# Shaping a minibinder against a protein-tyrosine-phosphatase

A cysteine at the base of the phosphate-binding loop is the hallmark of the protein-tyrosine-phosphatase family, to which this target belongs. A 70-residue minibinder was modelled against the surface around that loop, and a script mutated it two positions at a time, always building on the best design so far, the current lead. All structures and effects on binding described here came from computer prediction, not from laboratory experiments.

Target sequence: MLQLCKITDALLIGNARSACSDELIGREGVTLCVNVSKQQPFPSARVGTLRVPVYDDPNENLYKYFDRCADAVQDEAGRGGRTVVYCKNGRSRSATVCVAYLMKHRSLSLTDAFQEGGTVVQ

Starting binder: MKIDAEEILEEILSMKDGKEIYKYLKEIEEENDDKIFKSIAKLMDNEGLPKKKMVQIFGVIQLVLYEDDD

Predicted complex (target, then binder):
């Protein structure tokens, strides 16, 4: 089942298969794709793109991208856009980026961000 | 049966990087369920850890629970 899960009005999370559905991207009004992977594709739709080229492993430098990703999501929301953050399965790398955003720009505790970003997908 | 969440967090905080944390969490994974990891999140909030540190630890926990290949 292809699905993009709502984190906020301006932020969605999903897996790569869902984020690469041009129909779903268009229907949800996505304007920016934040792709947290080395090898997963972008959709063919004409949307903004940001690649965070990391594997899903414990020593990857994902933390170096937290501020950049969180700020990109917030800037896009500020101009009226909508972002999807995704990785291959939508449960590890993308969830972590969403939590970083929620804690930085929505002032959520880790516990509350965990419920919105970490366990909502799937 | 059980290492409690406070003991686990103390071990995690003594470790130097995500690789050590990952190795430790994988060693105890079969003896604990994912309810313990939610308890760790609450403890990190209560301790007032730096947000970047909390997100890093959360990322390793998500990797342990939901690791995928690219």
């Amino acid at each position: 089942m292809l699905q993009l899960c709502k984190i906020t009005d301006a932020l969605l999370i999903g897996n790569a298969r869902s984020a690469c559905s041009d129909e779903l991207i268009g229907r949800e009004g996505v304007t920016l794709c934040v792709n947290v992977s080395k090898q997963q594709p972008f959709p063919s739709a004409r949307v903004g793109t940001l690649r965070v080229p990391v594997y899903d492993d414990p020593n990857e430098n994902l933390y170096k991208y937290f501020d950049r990703c969180a700020d990109a999501v917030q800037d896009e929301a500020g101009r009226g856009g909508r972002t999807v953050v995704y990785c291959k399965n939508g449960r590890s790398r993308s969830a972590t980026v969403c939590v970083a955003y929620l804690m930085k720009h929505r002032s959520l505790s880790l516990t509350d961000a965990f419920q919105e970003g970490g366990t909502v997908v799937q | 049966m059980k290492i409690d969440a406070e003991e686990i967090l103390e071990e995690i905080l003594s470790m130097k990087d995500g690789k050590e944390i990952y190795k430790y969490l994988k060693e105890i994974e079969e003896e604990n369920d994912d309810k313990i990891f939610k308890s760790i999140a609450k403890l990190m909030d209560n301790e007032g850890l730096p947000k970047k540190k909390m997100v890093q630890i959360f990322g390793v926990i998500q990797l342990v629970l939901y690791e995928d290949d690219d």

The binder's fourth helix lay across the target, flanked by its second and third helices, and an acidic tail reached toward the loop running from target Cys87 to Arg93. Every mutation below is in the binder.

## The fourth helix and its neighbours

The first variant changed phenylalanine 58 to arginine and leucine 63 to valine, both in the fourth helix, and was predicted to be strongly destabilizing for binding. Phe58 had rested against target Thr96, Val99, Leu110 and Phe114, and Leu63 against target Asp56, Asp57 and Pro58. The variant could not be placed reliably on the target. Putting a charge into a greasy pocket was a plausible cause, though the shorter valine may have contributed. The starting design remained the lead.

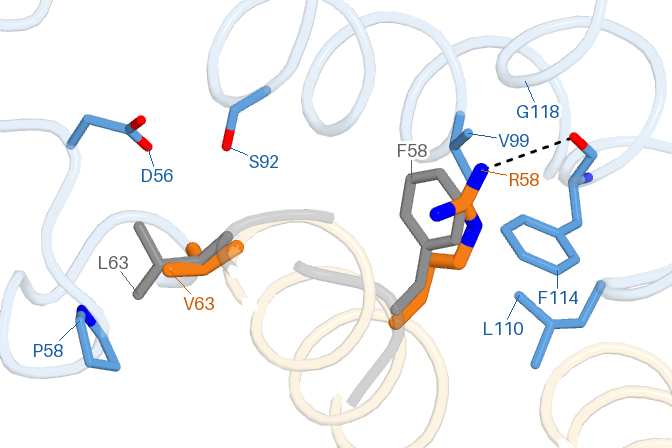
Phenylalanine 58 to arginine and leucine 63 to valine near target Asp56, Pro58, Val99, Leu110 and Phe114, with old side chains gray, new ones orange and target residues blue. In every panel, a dashed line is a polar contact in that particular model; the text follows the consensus of the predictions, so the two can differ.

A binder carrying glycine 18 to asparagine and leucine 63 to methionine outperformed the current lead in predicted binding. In the second helix, Asn18 settled against target Pro58, which glycine had only grazed. Met63 kept leucine's partners, and its flexible chain may have followed that loop more closely. Both mutations were carried forward.

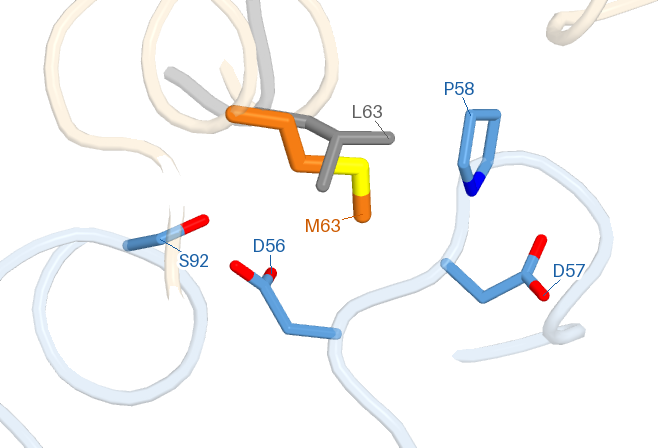
Leucine 63 to methionine beside target Asp56, Asp57, Pro58 and Ser92.

With glutamine 56 to methionine in the fourth helix and tyrosine 66 to phenylalanine in the tail, the modelled interaction kept about the strength of the current lead. Met56 gave up glutamine's contact with target Tyr63. The new phenylalanine still lay against target Arg91 but lacked the hydroxyl that had bonded to target Gln122, suggesting that this hydrogen bond was dispensable. Neither mutation was kept.

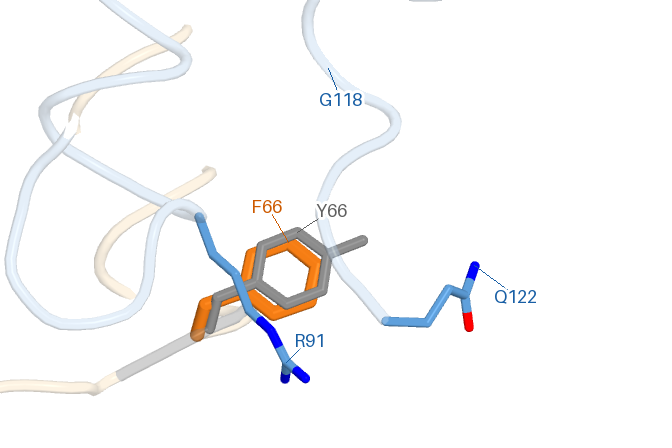
Tyrosine 66 to phenylalanine near target Arg91 and Gln122.

Changing tyrosine 22 to aspartate in the second helix and glutamine 62 to arginine in the fourth reduced predicted binding. Asp22 still touched target Pro58, and Arg62 kept glutamine's contact with target Ser92 and hydrogen bond to the target Arg91 backbone. These contacts did not explain the loss, although a small charged group is generally a poorer partner for proline than an aromatic ring. The lead was unchanged.

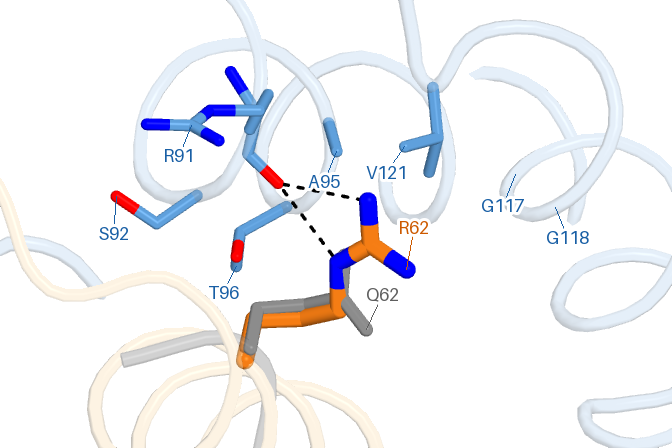
Glutamine 62 to arginine beside target Arg91, Ser92, Ala95 and Thr96.

## The tail and the phosphate-binding loop

The next variant paired two tail mutations, tyrosine 66 to glutamine and aspartate 68 to alanine, and was computed to be destabilizing for binding. Gln66 stayed against target Arg91. Asp68 had formed a salt bridge with target Arg93 and hydrogen bonds with target Asn89 and Asp56, all of which alanine lost. A carboxylate suits a loop shaped for phosphate, so its removal probably mattered. The variant was dropped.

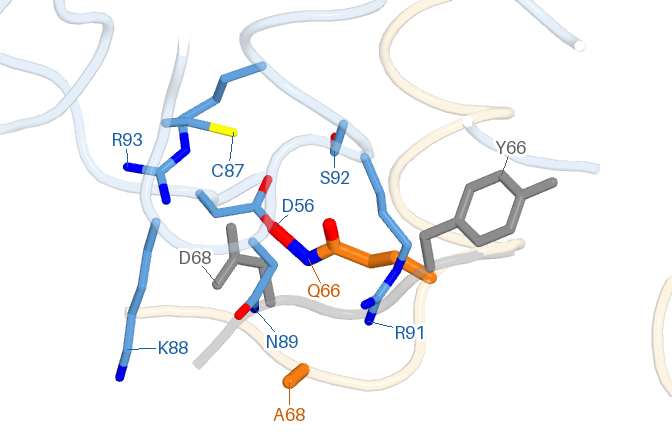
Aspartate 68 to alanine and tyrosine 66 to glutamine near target Asp56, Asn89, Arg91 and Arg93.

Carrying glycine 59 to threonine in the fourth helix and aspartate 68 to phenylalanine, the binder fell far short of the current lead in predicted binding. Thr59 pressed on target Thr96, which glycine had hardly reached. Phe68 lay against target Asp56, Asp57 and Pro58, with no bond to target Arg93. Binder Lys52 also lost its salt bridge to target Asp67, hinting at a disturbance along the helix. Both mutations were discarded.

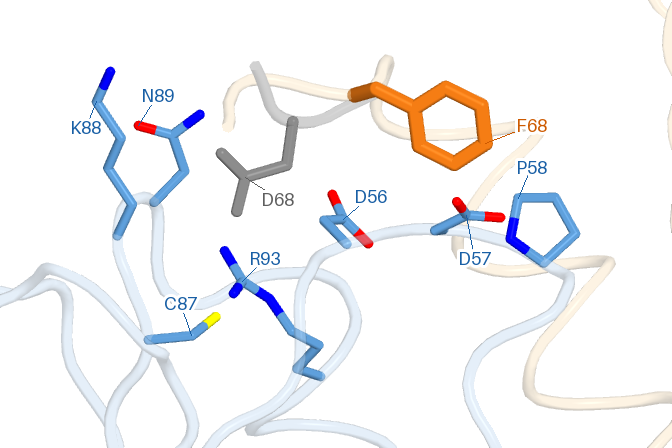
Aspartate 68 to phenylalanine among target Asp56, Asp57, Pro58, Asn89 and Arg93.

## The hydrophobic patch and its borders

With alanine 41 to methionine in the third helix and glutamate 67 to proline in the tail, the predicted interaction gained strength over the current lead. Met41 met target Leu110 and Phe114, as alanine had, but offered more nonpolar surface. Position 67 hardly touched the target before or after, yet proline may have stiffened the tail, and binder Asp68 no longer sat close to the like charge of target Asp56. The two effects could not be separated, and both mutations joined the lead.

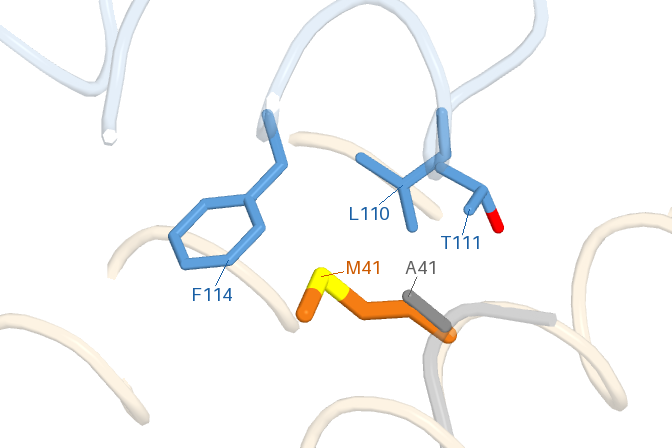
Alanine 41 to methionine beside target Leu110, Thr111 and Phe114.

Changing aspartate 45 to asparagine in the third helix and methionine 63 to lysine sharply reduced predicted binding. Asp45 had hydrogen-bonded to the backbone of target Leu110 and Thr111 and to the Thr111 side chain, as a carboxylate often does at the start of a helix. Asn45 held only the Leu110 bond. Lys63 added a salt bridge to target Asp56, but an extra ion pair evidently did not guarantee a better interface. The lead stood.

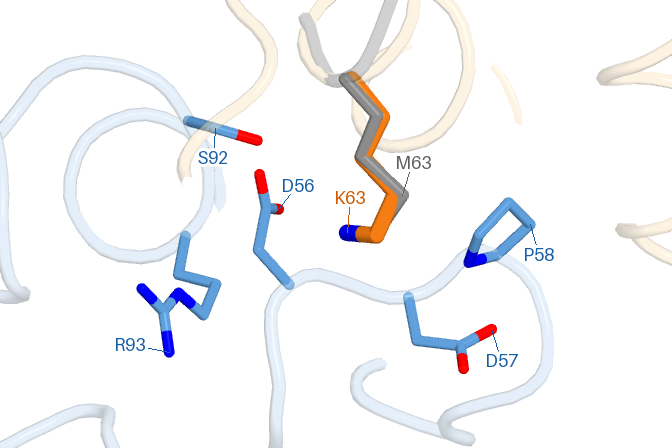
Methionine 63 to lysine near target Asp56, Asp57, Pro58 and Arg93.

A variant with glutamine 56 to lysine and glycine 59 to threonine was predicted to destabilize binding and was set aside. Lys56 preserved the contact with target Tyr63, and Thr59 again met target Thr96. Both variants containing Thr59 fared poorly, so a branched side chain may have crowded the helix here, though it was never tested alone.

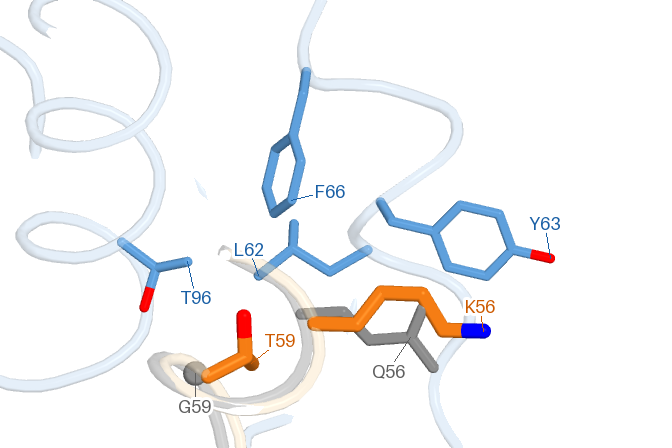
Glycine 59 to threonine and glutamine 56 to lysine near target Tyr63, Phe66 and Thr96.

The binder bearing lysine 19 to arginine in the second helix and lysine 42 to glutamate in the third roughly matched the current lead in modelled binding. Arg19 loosened lysine's contact with target Asn59, while Glu42 moved against target Thr111. Tolerance of a charge reversal suggested that position 42 was peripheral. Neither mutation was adopted.

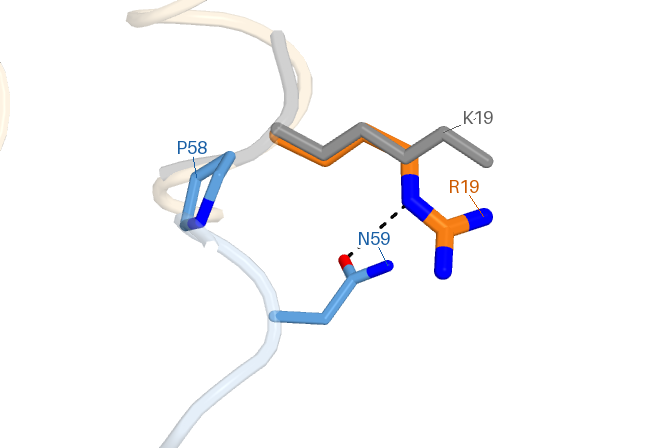
Lysine 19 to arginine near target Pro58 and Asn59.

## Along the tail and helical face

With phenylalanine 58 to asparagine and aspartate 68 to glutamate, the predicted interaction lost strength against the current lead. Of phenylalanine's pocket, Asn58 reached only target Leu110. Glu68 preserved the salt bridge to target Arg93 and added a hydrogen bond to the target Arg91 backbone, but came near the negative charge of target Asp56. The underfilled pocket seemed the likelier cause, and the variant was not kept.

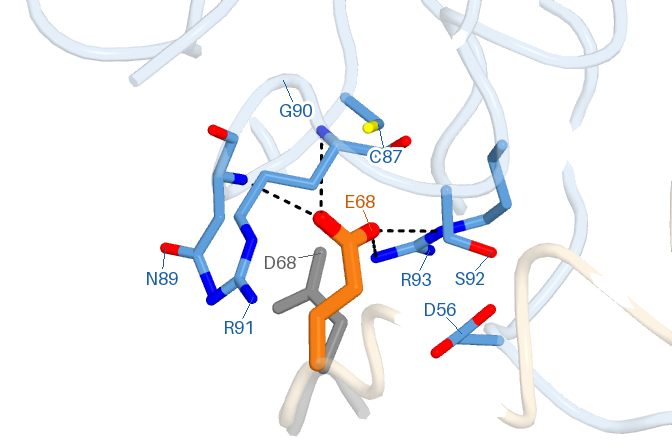
Aspartate 68 to glutamate among target Asp56, Asn89, Arg91, Ser92 and Arg93.

Changing tyrosine 66 to methionine and the terminal aspartate 70 to tyrosine reduced predicted binding. Met66 still lay on target Arg91, but Tyr70 lost aspartate's salt bridge to target Arg93 and only brushed target Lys88. Losing either an acid beside these basic residues or the ring at position 66 could have been responsible. The lead stayed as it was.

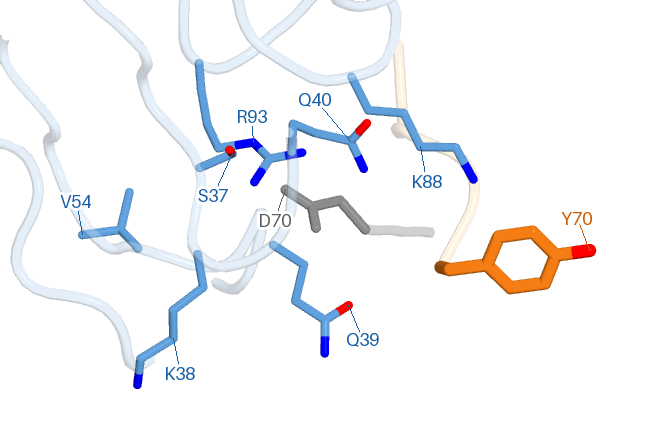
Aspartate 70 to tyrosine near target Lys38, Gln40, Lys88 and Arg93.

The variant combining lysine 19 to histidine with valine 55 to tyrosine was computed to be strongly destabilizing for binding. His19 drew away from target Asn59, much as arginine had without apparent harm. In the fourth helix, the new tyrosine kept valine's contacts with target Phe66 and Ala100 and added target Met103. It may have been too bulky, since binder Gln62 also slipped off target Ser92. The variant was dropped.

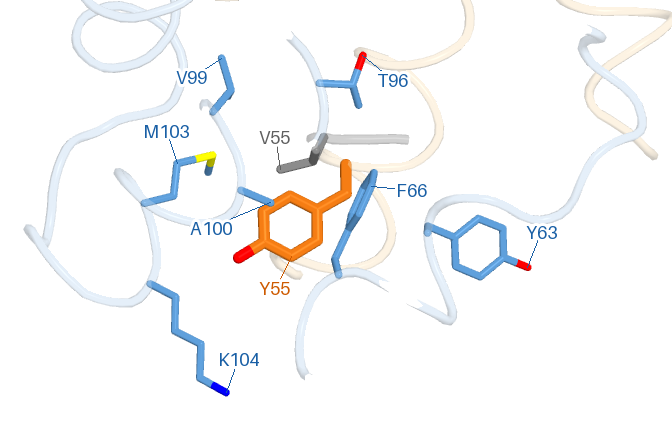
Valine 55 to tyrosine beside target Phe66, Ala100 and Met103.

A binder carrying asparagine 18 to tyrosine and, in the tail, aspartate 69 to glutamate was about level with the current lead in predicted binding. Tyr18 rested on target Pro58 as asparagine had, and Glu69 traded the salt bridge with target Lys88 for a hydrogen bond through its own backbone. Both positions appeared tolerant, and the lead was retained.

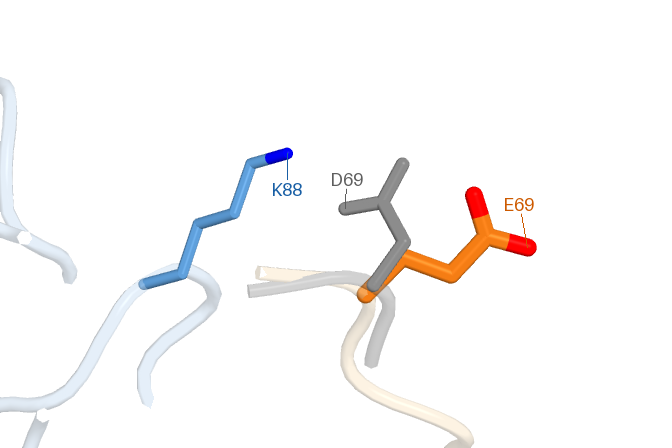
Aspartate 69 to glutamate beside target Lys88.

With glutamine 62 to methionine and aspartate 69 to asparagine, the modelled interaction stayed near the strength of the current lead. Met62 lost the hydrogen bond to the target Arg91 backbone but reached target Phe114, perhaps an even exchange. Asn69 gave up the salt bridge to target Lys88, again suggesting that this pairing mattered little. Neither was carried forward.

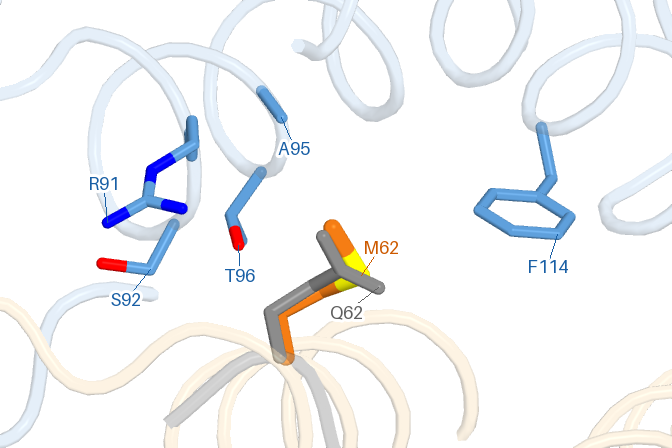
Glutamine 62 to methionine near target Arg91, Ser92 and Phe114.

## The nonpolar surface and the loop pocket

Changing methionine 41 to glutamine and aspartate 68 to tyrosine greatly reduced predicted binding, and the variant was discarded. No dependable bound arrangement emerged, so its contacts could not be read. It had put a polar amide where methionine met target Leu110 and Phe114 and removed an acid paired with target Arg93, and either could have hurt.

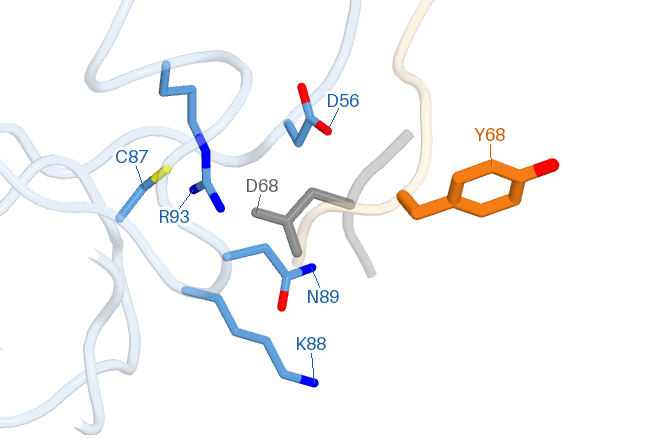
Aspartate 68 to tyrosine near target Asp56, Cys87, Asn89 and Arg93.

A variant with phenylalanine 58 to alanine and aspartate 68 to tryptophan was predicted to be strongly destabilizing for binding. Ala58 touched target Leu110 and Phe114 but no longer Thr96 or Val99. Trp68 was left with a hydrogen bond from its backbone to target Asn89 and no salt bridge. Leaving a hydrophobic pocket hollow while putting a large ring at a charged one probably compounded the damage. The lead was unchanged.

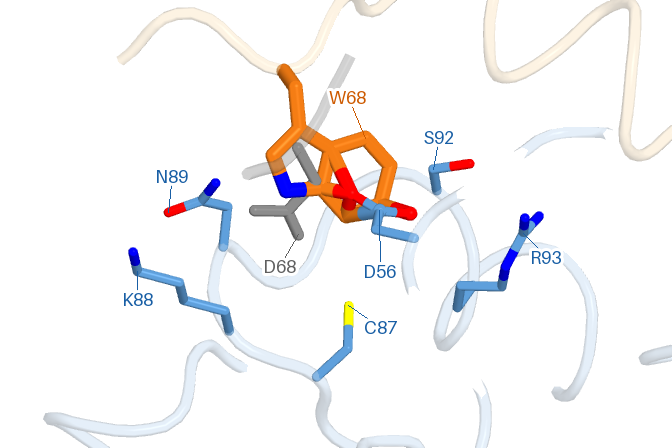
Aspartate 68 to tryptophan near target Asp56, Asn89, Ser92 and Arg93.

The binder carrying lysine 51 to methionine and valine 60 to leucine, both in the fourth helix, outperformed the current lead in predicted binding. Met51 lost lysine's hydrogen bond to the target Met103 backbone but stayed against that residue, which binder Met54 now also touched. Leu60 reached target Pro58, whereas valine had made no lasting contact. Better nonpolar coverage on both sides of the helix was a reasonable explanation, and both mutations were kept.

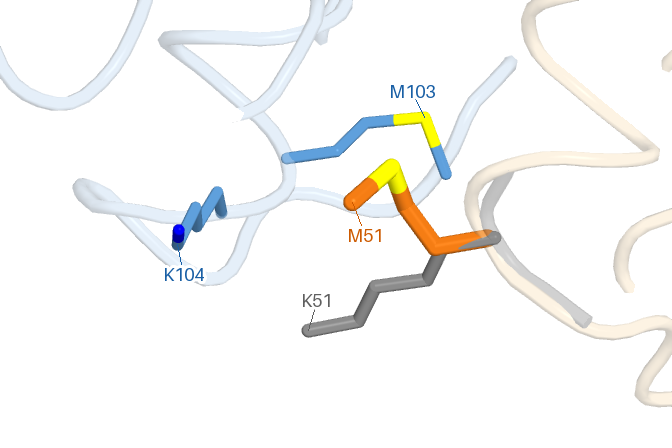
Lysine 51 to methionine beside target Met103 and Lys104.

## What the target wants from a binder

That variant was the best overall, with a confidently modelled interface and far better predicted binding than the starting design. It had acquired Asn18, Met41, Met51, Leu60, Met63 and Pro67.

Final binder: MKIDAEEILEEILSMKDNKEIYKYLKEIEEENDDKIFKSIMKLMDNEGLPMKKMVQIFGLIQMVLYPDDD

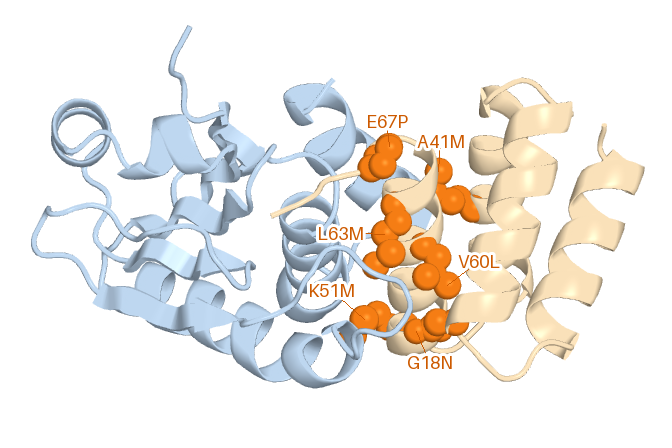
The final complex, with the target pale blue, the binder pale orange and side chains that differ from the start as orange spheres.

Because mutations came in pairs, the role of any one position remains an inference. The predictions favored well-fitted nonpolar side chains on the target's helices: binder Phe58 in the pocket of Thr96, Val99, Leu110 and Phe114, Met41 beside it, a compact Val55 against target Phe66 and Ala100, and Met51 on target Met103. They also favored covering target Pro58 with binder Asn18, Tyr22, Leu60 and Met63.

Among polar contacts, they favored binder Asp45 at the backbone of target Leu110 and Thr111, and binder Asp68 and Asp70 facing target Arg93, with proline at 67 and an aromatic ring at 66. Binder positions 18, 42 and 69 tolerated the alternatives seen in neutral variants. The predictions argued against shrinking or charging position 58, adding bulk at 55 or 59, and replacing the acids at 45, 68 or 70 with uncharged residues, particularly an aromatic ring at 68.